# Shaping a minibinder against a bacterial transcriptional repressor

The target is a bacterial transcriptional repressor, possibly just one domain of it. The site centres on a helix bearing adjacent tyrosines, with small polar residues at one end, charged residues at the other and a loop alongside.

Target sequence: MKSEQKPQDIEQTLISRLRDKGYKLTPQRREIIRILARDESHPGAMDILREVRKILPRISMSTVYYTLDMLKKEGFIKELEFYDTENRYDINVSDHINLVCTTCGKITDFMSDVHSFSESVEKETGFRPARMRFEYYGICRNCAGRNGR

Starting minibinder, 74 residues: NKEKEKVQKKLDKIEKKVEKNENGEFTFEEYEELLDKLFEILFEAKKRGVIDKKSLKQFKKLAQKLADKANKKQ

Backbone model:
């Protein structure tokens, strides 16, 4: 893995926070969290089901979806809503820019200083921003290189 | 086409059940069963290439509503 972020630490943090909130940590929930902590591609619920079933073949989609909904409502993950495809789930809950490849559907994070934009909005309008969602839609490096563009 | 129309009819059936139960008469397990059926419909429709944007939007709305109702039953 090229990522220096430690997925096991992210996993244990989420598990600990869930238990502190009084939720049962079932094997199903643990495995879903493990996938989310390791998947940098912002998977959808069906992607997560497919991966979890490699370990827990009988898991139901309702279990996956309810777990994702619970994690979203607790603020542990973001749900990225799209009109023309399934929703995706992002473990990075901080404000950042999402780069969405319109060819392959890959979503990657672009870490930029978006806080200065929020400060400008408040200064100029008095609106107090709480959170932000920002996507660029385009063609990722792999897809552009594959087509010679 | 006829396959996309079948998908829409299946989604409408689930939607009608959910609307009929606005006062929360279903158990948590019944909400789970409806959500599983909803995803089965989507999964098969995607596998056959017959899902369209209208059905996808309806699916997302229903899935969220079912999840919200199920959470109130916990």
């Amino acid at each position: 893995m090229k990522s220096e972020q430690k997925p096991q630490d992210i996993e244990q943090t989420l598990i600990s926070r869930l238990r502190d909130k009084g939720y049962k940590l079932t094997p199903q929930r643990r495995e879903i969290i493990r996938i989310l902590a390791r998947d940098e591609s912002h998977p959808g619920a069906m992607d997560i089901l497919r991966e979890v079933r490699k370990i827990l073949p009988r898991i139901s989609m309702s279990t996956v979806y309810y777990t994702l909904d619970m994690l979203k409502k607790e603020g542990f993950i973001k749900e990225l809503e799209f009109y023309d495809t399934e929703n995706r789930y992002d473990i990075n809950v901080s404000d950042h820019i999402n780069l969405v490849c319109t060819t392959c559907g890959k979503i990657t994070d672009f870490m930029s200083d978006v806080h200065s934009f929020s400060e400008s909005v408040e200064k100029e309008t008095g609106f107090r921003p709480a959170r932000m969602r920002f996507e660029y839609y385009g063609i990722c490096r792999n897809c552009a290189g594959r087509n010679g563009r | 086409n006829k396959e996309k129309e079948k998908v829409q009819k299946k989604l409408d059936k689930i939607e009608k059940k959910v609307e009929k139960n606005e006062n929360g008469e279903f158990t948590f397990e019944e909400y789970e069963e409806l959500l599983d059926k909803l995803f089965e419909i989507l999964f098969e429709a995607k596998k056959r290439g017959v899902i369209d944007k209208k059905s996808l939007k309806q699916f997302k709305k229903l899935a969220q509503k079912l999840a919200d109702k199920a959470n109130k039953k916990q």

All structures and binding effects here are computed rather than measured. Each trial is compared with the parent sequence, meaning the best design so far.

## Around the target's tyrosines

For the first trial, F39L with A70G, we'd expect binding on par with the parent sequence. Binder Leu39 keeps the phenylalanine's contacts with target Met61 and Tyr65 and adds Met46, while binder Gly70 nearly loses the alanine's contact with target Tyr66. A gain may offset a loss, and neither substitution is kept.

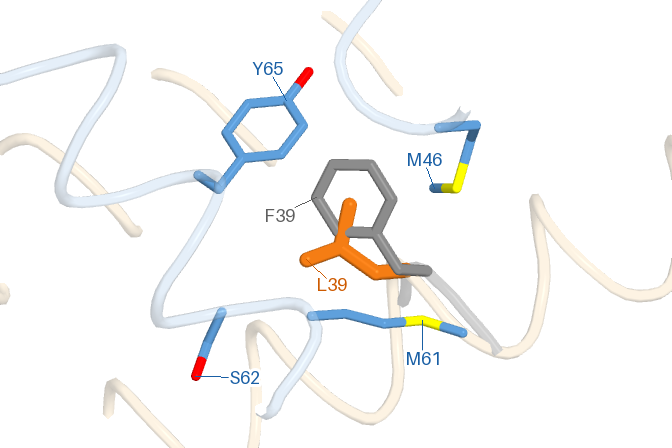
F39L beside target Met46, Met61 and Tyr65, with the old side chain gray, the new one orange and target residues blue. Dashes in these pictures mark polar contacts in a single prediction; the text counts only contacts that most of the models share.

The E32K variant is predicted to bind more strongly and becomes the parent sequence. Binder Glu32 lies against target Ser62 and Tyr66, with a backbone hydrogen bond to the latter. Lysine still touches Tyr66 but bonds to target Ser60 instead. Binder Asn71 also gains packing and a hydrogen bond at target Tyr66, so the benefit may come partly from a small resettling of the interface.

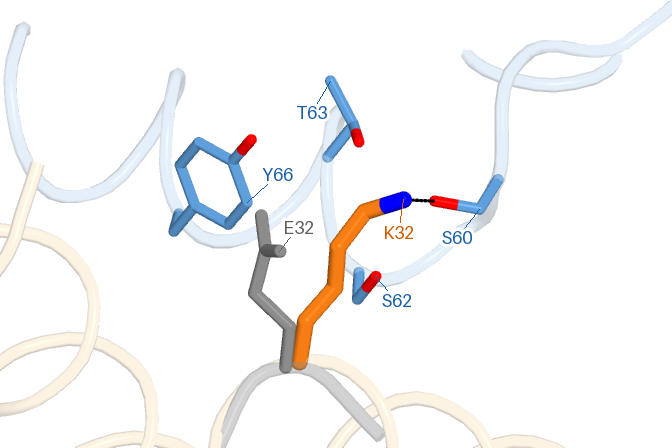
E32K with target Ser60, Ser62, Thr63 and Tyr66.

With F39W and N71D, the modelled association seems to hold, and the parent sequence stays. The larger binder Trp39 adds target Ala45 and Met46 to its contacts. Binder Asp71 still bonds to target Tyr66 but loses the bond to Asp69, now a like charge, which may cancel any benefit of the extra packing.

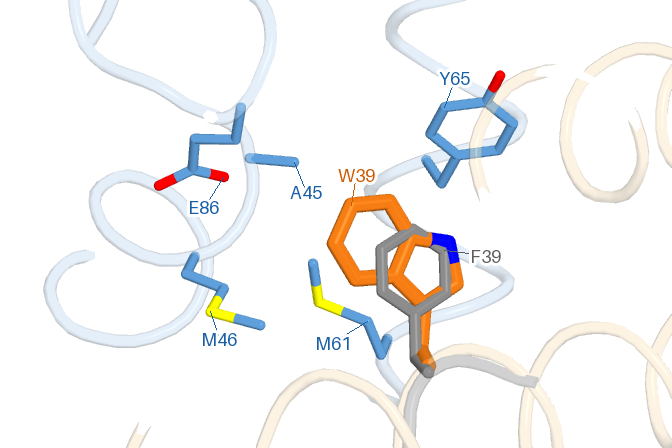
F39W among target Ala45, Met46, Met61 and Tyr65.

## The binder's loops and the target's central helix

Introducing N1S and N23K leaves predicted affinity unchanged, and neither is kept. Both binder positions lie in loops, without lasting target contact before or after.

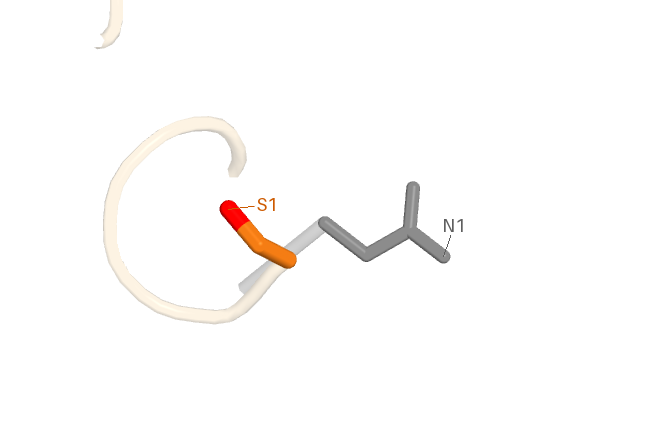
N1S, with no target residue near enough to draw.

D36N with A70L is worth a look, because it doesn't move predicted binding. Binder Asn36 preserves the aspartate's hydrogen bonds to the backbone and side chain of target Ser62, suggesting that the charge is dispensable. Binder Leu70 rests on target Tyr66 as alanine does. The pair is not carried forward.

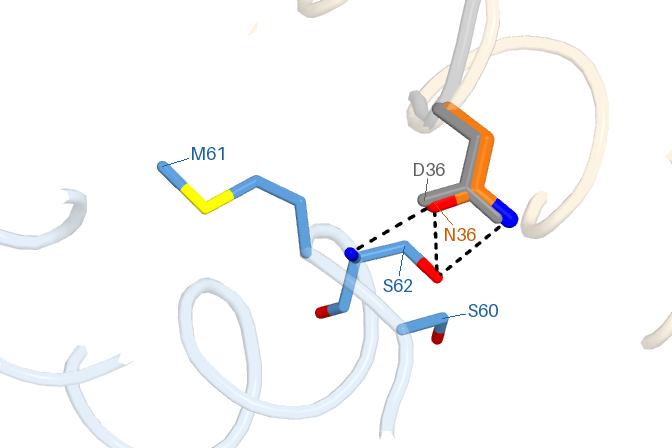
D36N beside target Ser60, Met61 and Ser62.

For K32W with K53Y, we'd expect much weaker binding, so the parent sequence stands. Binder Trp32 trades the hydrogen bond to target Ser60 for packing against Ser62 and Thr63. Binder Tyr53 touches target Tyr83 but lacks the lysine's hydrogen bond to it, and binder Asn71 loses its bond to target Asp69. Lost polar contacts may explain the drop, though neither substitution can be singled out.

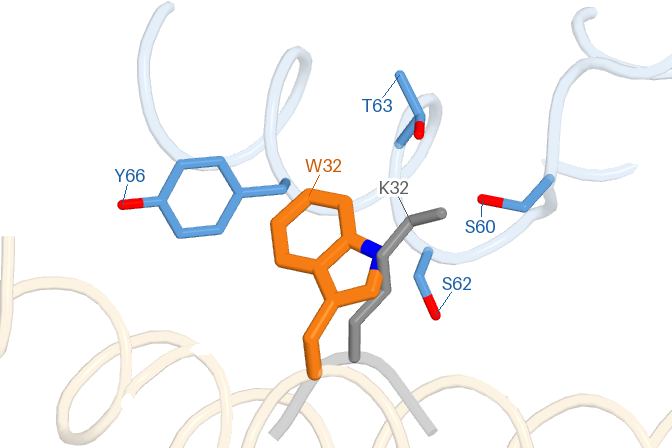
K32W with target Ser60, Ser62, Thr63 and Tyr66.

## The target's loop and the interface edges

The variant with L35Y and K60S is predicted to bind far less strongly and is dropped. In the parent sequence, binder Leu35 sits against target Ser62 and Tyr65, while binder Lys60 hydrogen-bonds to target Asn87 and the backbone of Phe82 and Thr85. The variant cannot be placed reliably on the target, so its contacts are unknown. Plausibly, tyrosine crowds the helix or serine falls short of the loop.

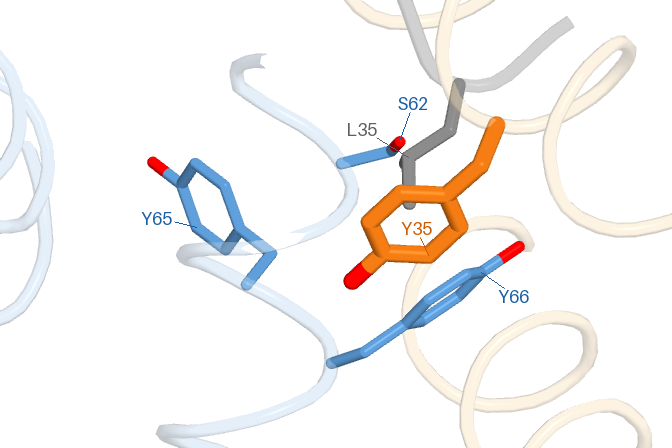
L35Y with target Ser62, Tyr65 and Tyr66.

With D52T, the computed association seems to hold. Neither residue at this binder loop position engages the target consistently, and the aspartate stays.

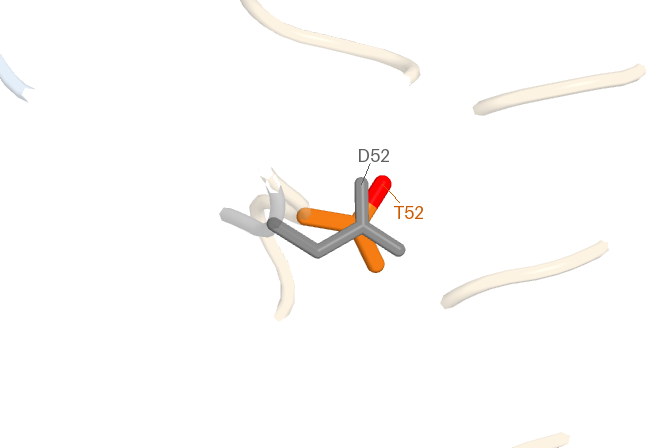
D52T, with no target residue within drawing range.

Introducing K32F and F43W leaves predicted affinity about the same, and neither is adopted. Binder Phe32 gives up the bond to target Ser60 and lies against Ser62 and Tyr66, while binder Trp43 keeps the phenylalanine's contact with target Met46. An aromatic residue is thus tolerated at binder position 32, at least in this pairing.

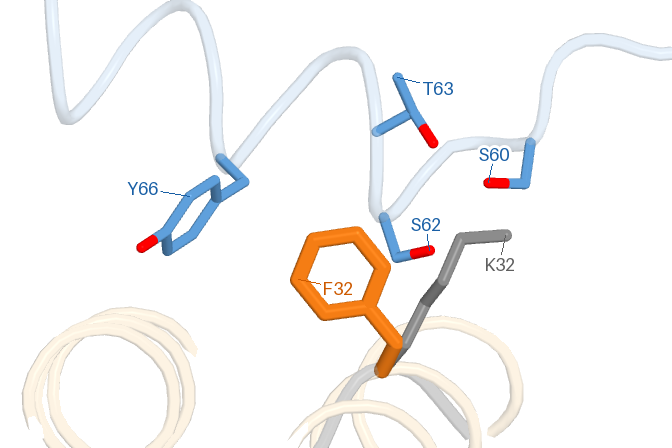
K32F near target Ser60, Ser62 and Tyr66.

K53F with N71V deserves a look, because it impairs predicted binding. Binder Phe53 still touches target Tyr83 but cannot make the lysine's hydrogen bond. Binder Val71 loses the asparagine's hold on both target Tyr66 and Asp69. Each substitution removes a hydrogen-bonding group, so either could contribute, and both are discarded.

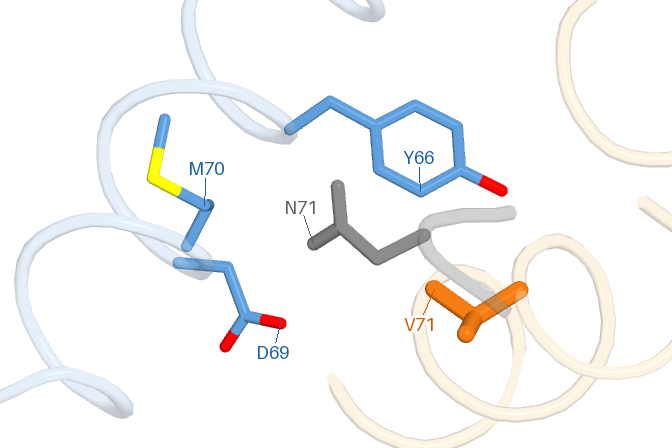
N71V with target Tyr66, Asp69 and Met70.

For K53P alone, we'd expect binding on par with the parent sequence, which is retained. Binder Pro53 stays against target Tyr83 without the hydrogen bond. That bond therefore looks expendable, pointing to N71V as the likelier problem in the previous trial.

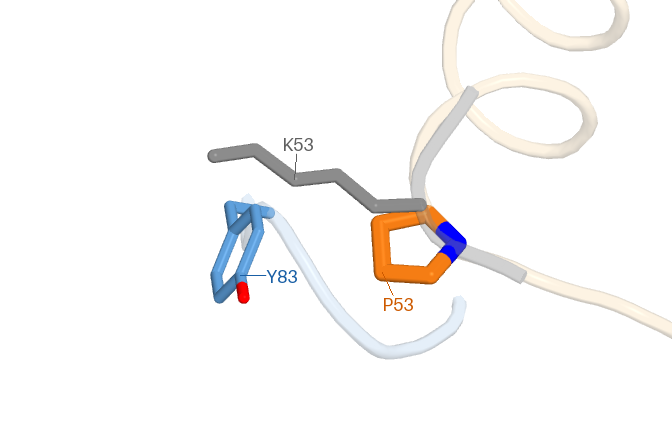
K53P beside target Tyr83.

The variant combining K53P and A70I is predicted to bind more strongly and becomes the parent sequence. Binder Pro53 again meets target Tyr83, and binder Ile70 takes over the alanine's contact with target Tyr66. Since proline alone is neutral, isoleucine appears to make the difference, at least alongside it. Its branched shape may fit the ring well, but the contacts don't explain why the earlier leucine, paired with D36N, brings no gain.

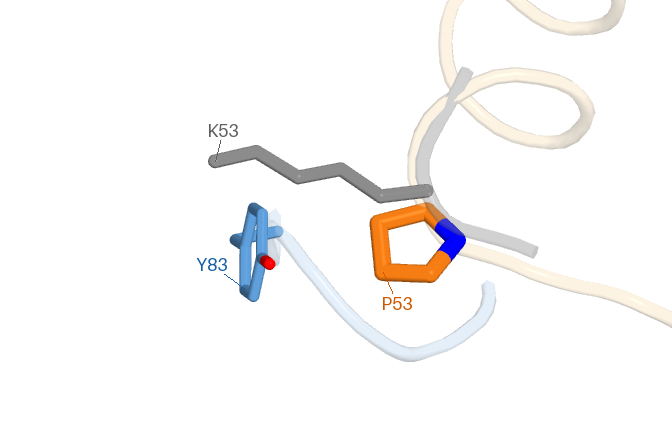
K53P and neighbouring target Tyr83.

## The helical core and its flanks

With L35V and D68V, the modelled association seems to deteriorate, and the pair is dropped. Binder Val35 touches target Ser62 and Tyr65 as leucine does, though it may fill the space less well. At binder position 68, valine removes a like-charge encounter with target Asp69 but also the salt bridge to target Lys73. Looser packing or the missing bridge could be responsible.

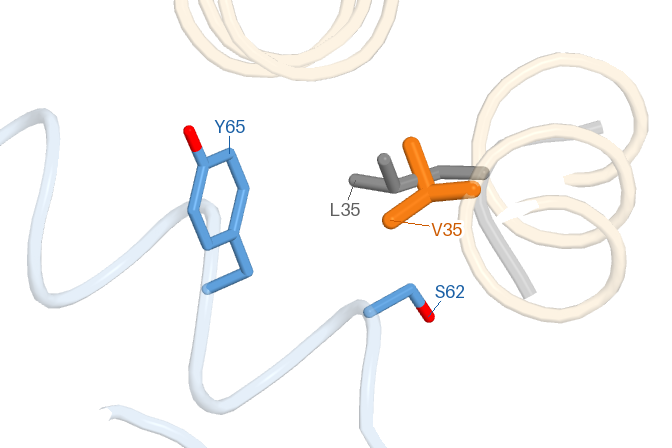
L35V beside target Ser62 and Tyr65.

Introducing I51M leaves expected affinity unchanged. Neither side chain at this binder loop position makes a persistent target contact, and isoleucine stays.

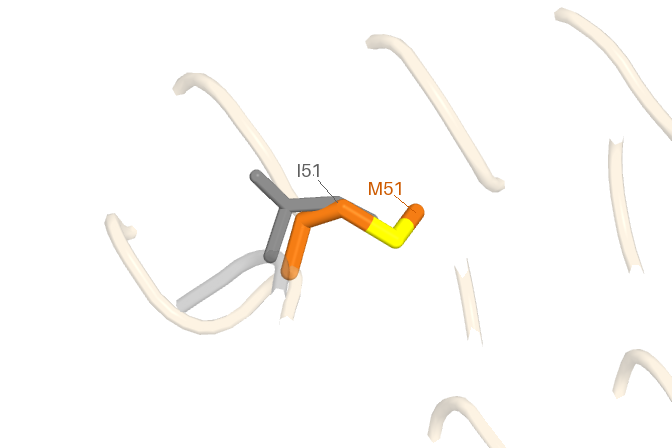
I51M, with no target residue close enough to show.

L42F is worth noting, because it doesn't shift predicted binding. Although it lies on one of the binder's interface helices, neither leucine nor phenylalanine reliably reaches the target. Binder Pro53 loses contact with target Tyr83 at no apparent cost. The substitution is not kept.

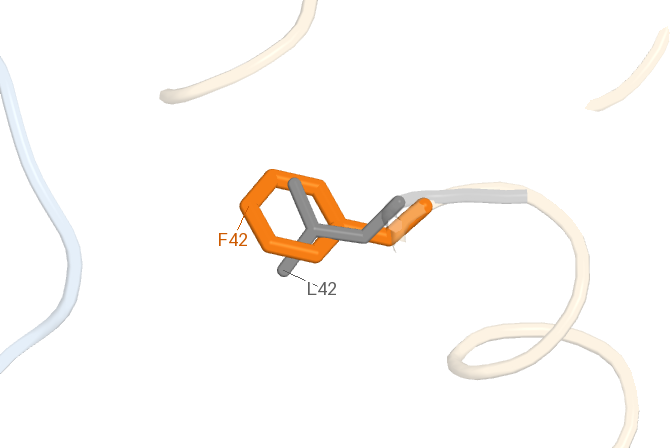
L42F, with no target residue near enough to appear.

For K60L with Q74V, we'd expect weaker binding, and the parent sequence stands. Binder Leu60 loses the lysine's hydrogen bonds to the target loop and only grazes target Tyr65. Binder Val74 loses the glutamine's bond to target Arg29. The effects aren't separated, but a hydrocarbon side chain has no way to replace lysine as a donor to backbone carbonyls.

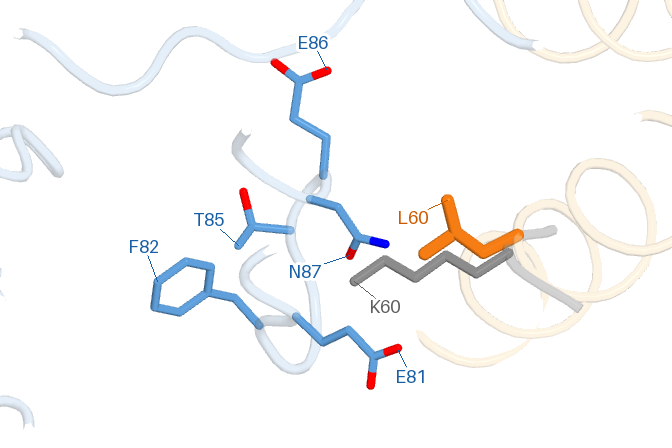
K60L with target Phe82, Thr85 and Asn87.

The variant with F39L and A63G is predicted to bind far less strongly and is discarded. Binder Leu39 keeps contact with target Met61 and Tyr65 and adds Ser62, whereas binder Gly63 all but loses the alanine's contact with Tyr65. Binder Leu56 also leaves target Asp84 and Thr85. Because F39L is tolerated in the first trial, suspicion falls on glycine, which removes a packing methyl group and tends to destabilize helices. The backgrounds differ, however, so this remains an inference.

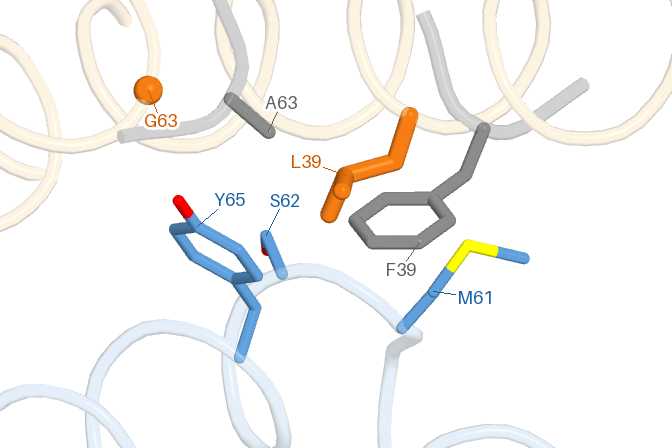
F39L and A63G with target Met61, Ser62 and Tyr65.

## The whole interface

The best design carries E32K, K53P and A70I. Its interface is modelled with confidence, and it is predicted to bind far better than the starting design.

Final sequence: NKEKEKVQKKLDKIEKKVEKNENGEFTFEEYKELLDKLFEILFEAKKRGVIDPKSLKQFKKLAQKLADKINKKQ

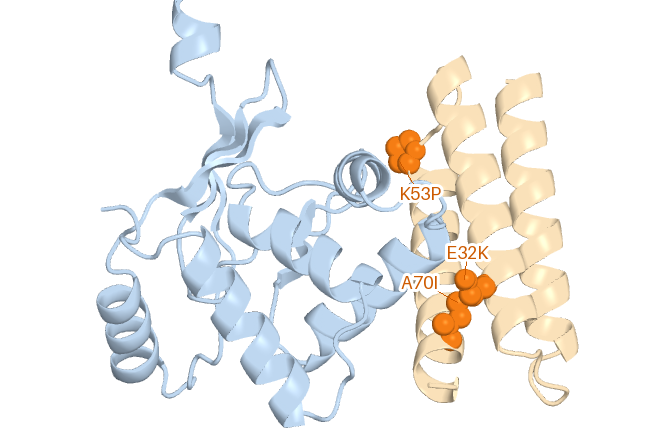
The final complex, with the target pale blue, the binder pale orange and the side chains changed by E32K, K53P and A70I as orange spheres.

The predictions favor nonpolar cover for the target's tyrosines: binder Leu35, Phe39, Ala63 and Ala67 against Tyr65, and binder Phe28 and Ile70 against Tyr66. Binder Phe39 and Phe43 extend this patch over the target's methionines, where larger rings show no clear advantage. Lysine is preferred to glutamate at binder position 32, where it hydrogen-bonds to target Thr63 in the final model, and proline is acceptable at position 53.

Around that core, they favor polar side chains with defined partners. Binder Asp36 bonds to target Ser62, binder Lys60 to the target loop, and binder Asn71 to target Tyr66 and Asp69. Binder Gln64 and Asp68 meet the target's charged patch of Asp69, Lys72 and Lys73.

The cautions all come from paired substitutions. With that limit, the predictions argue against tyrosine or valine at binder position 35, serine or leucine at 60, glycine at 63, valine at 68, 71 or 74, and tryptophan at 32 together with tyrosine at 53. Substitutions at positions that don't touch the target bring no predicted gain.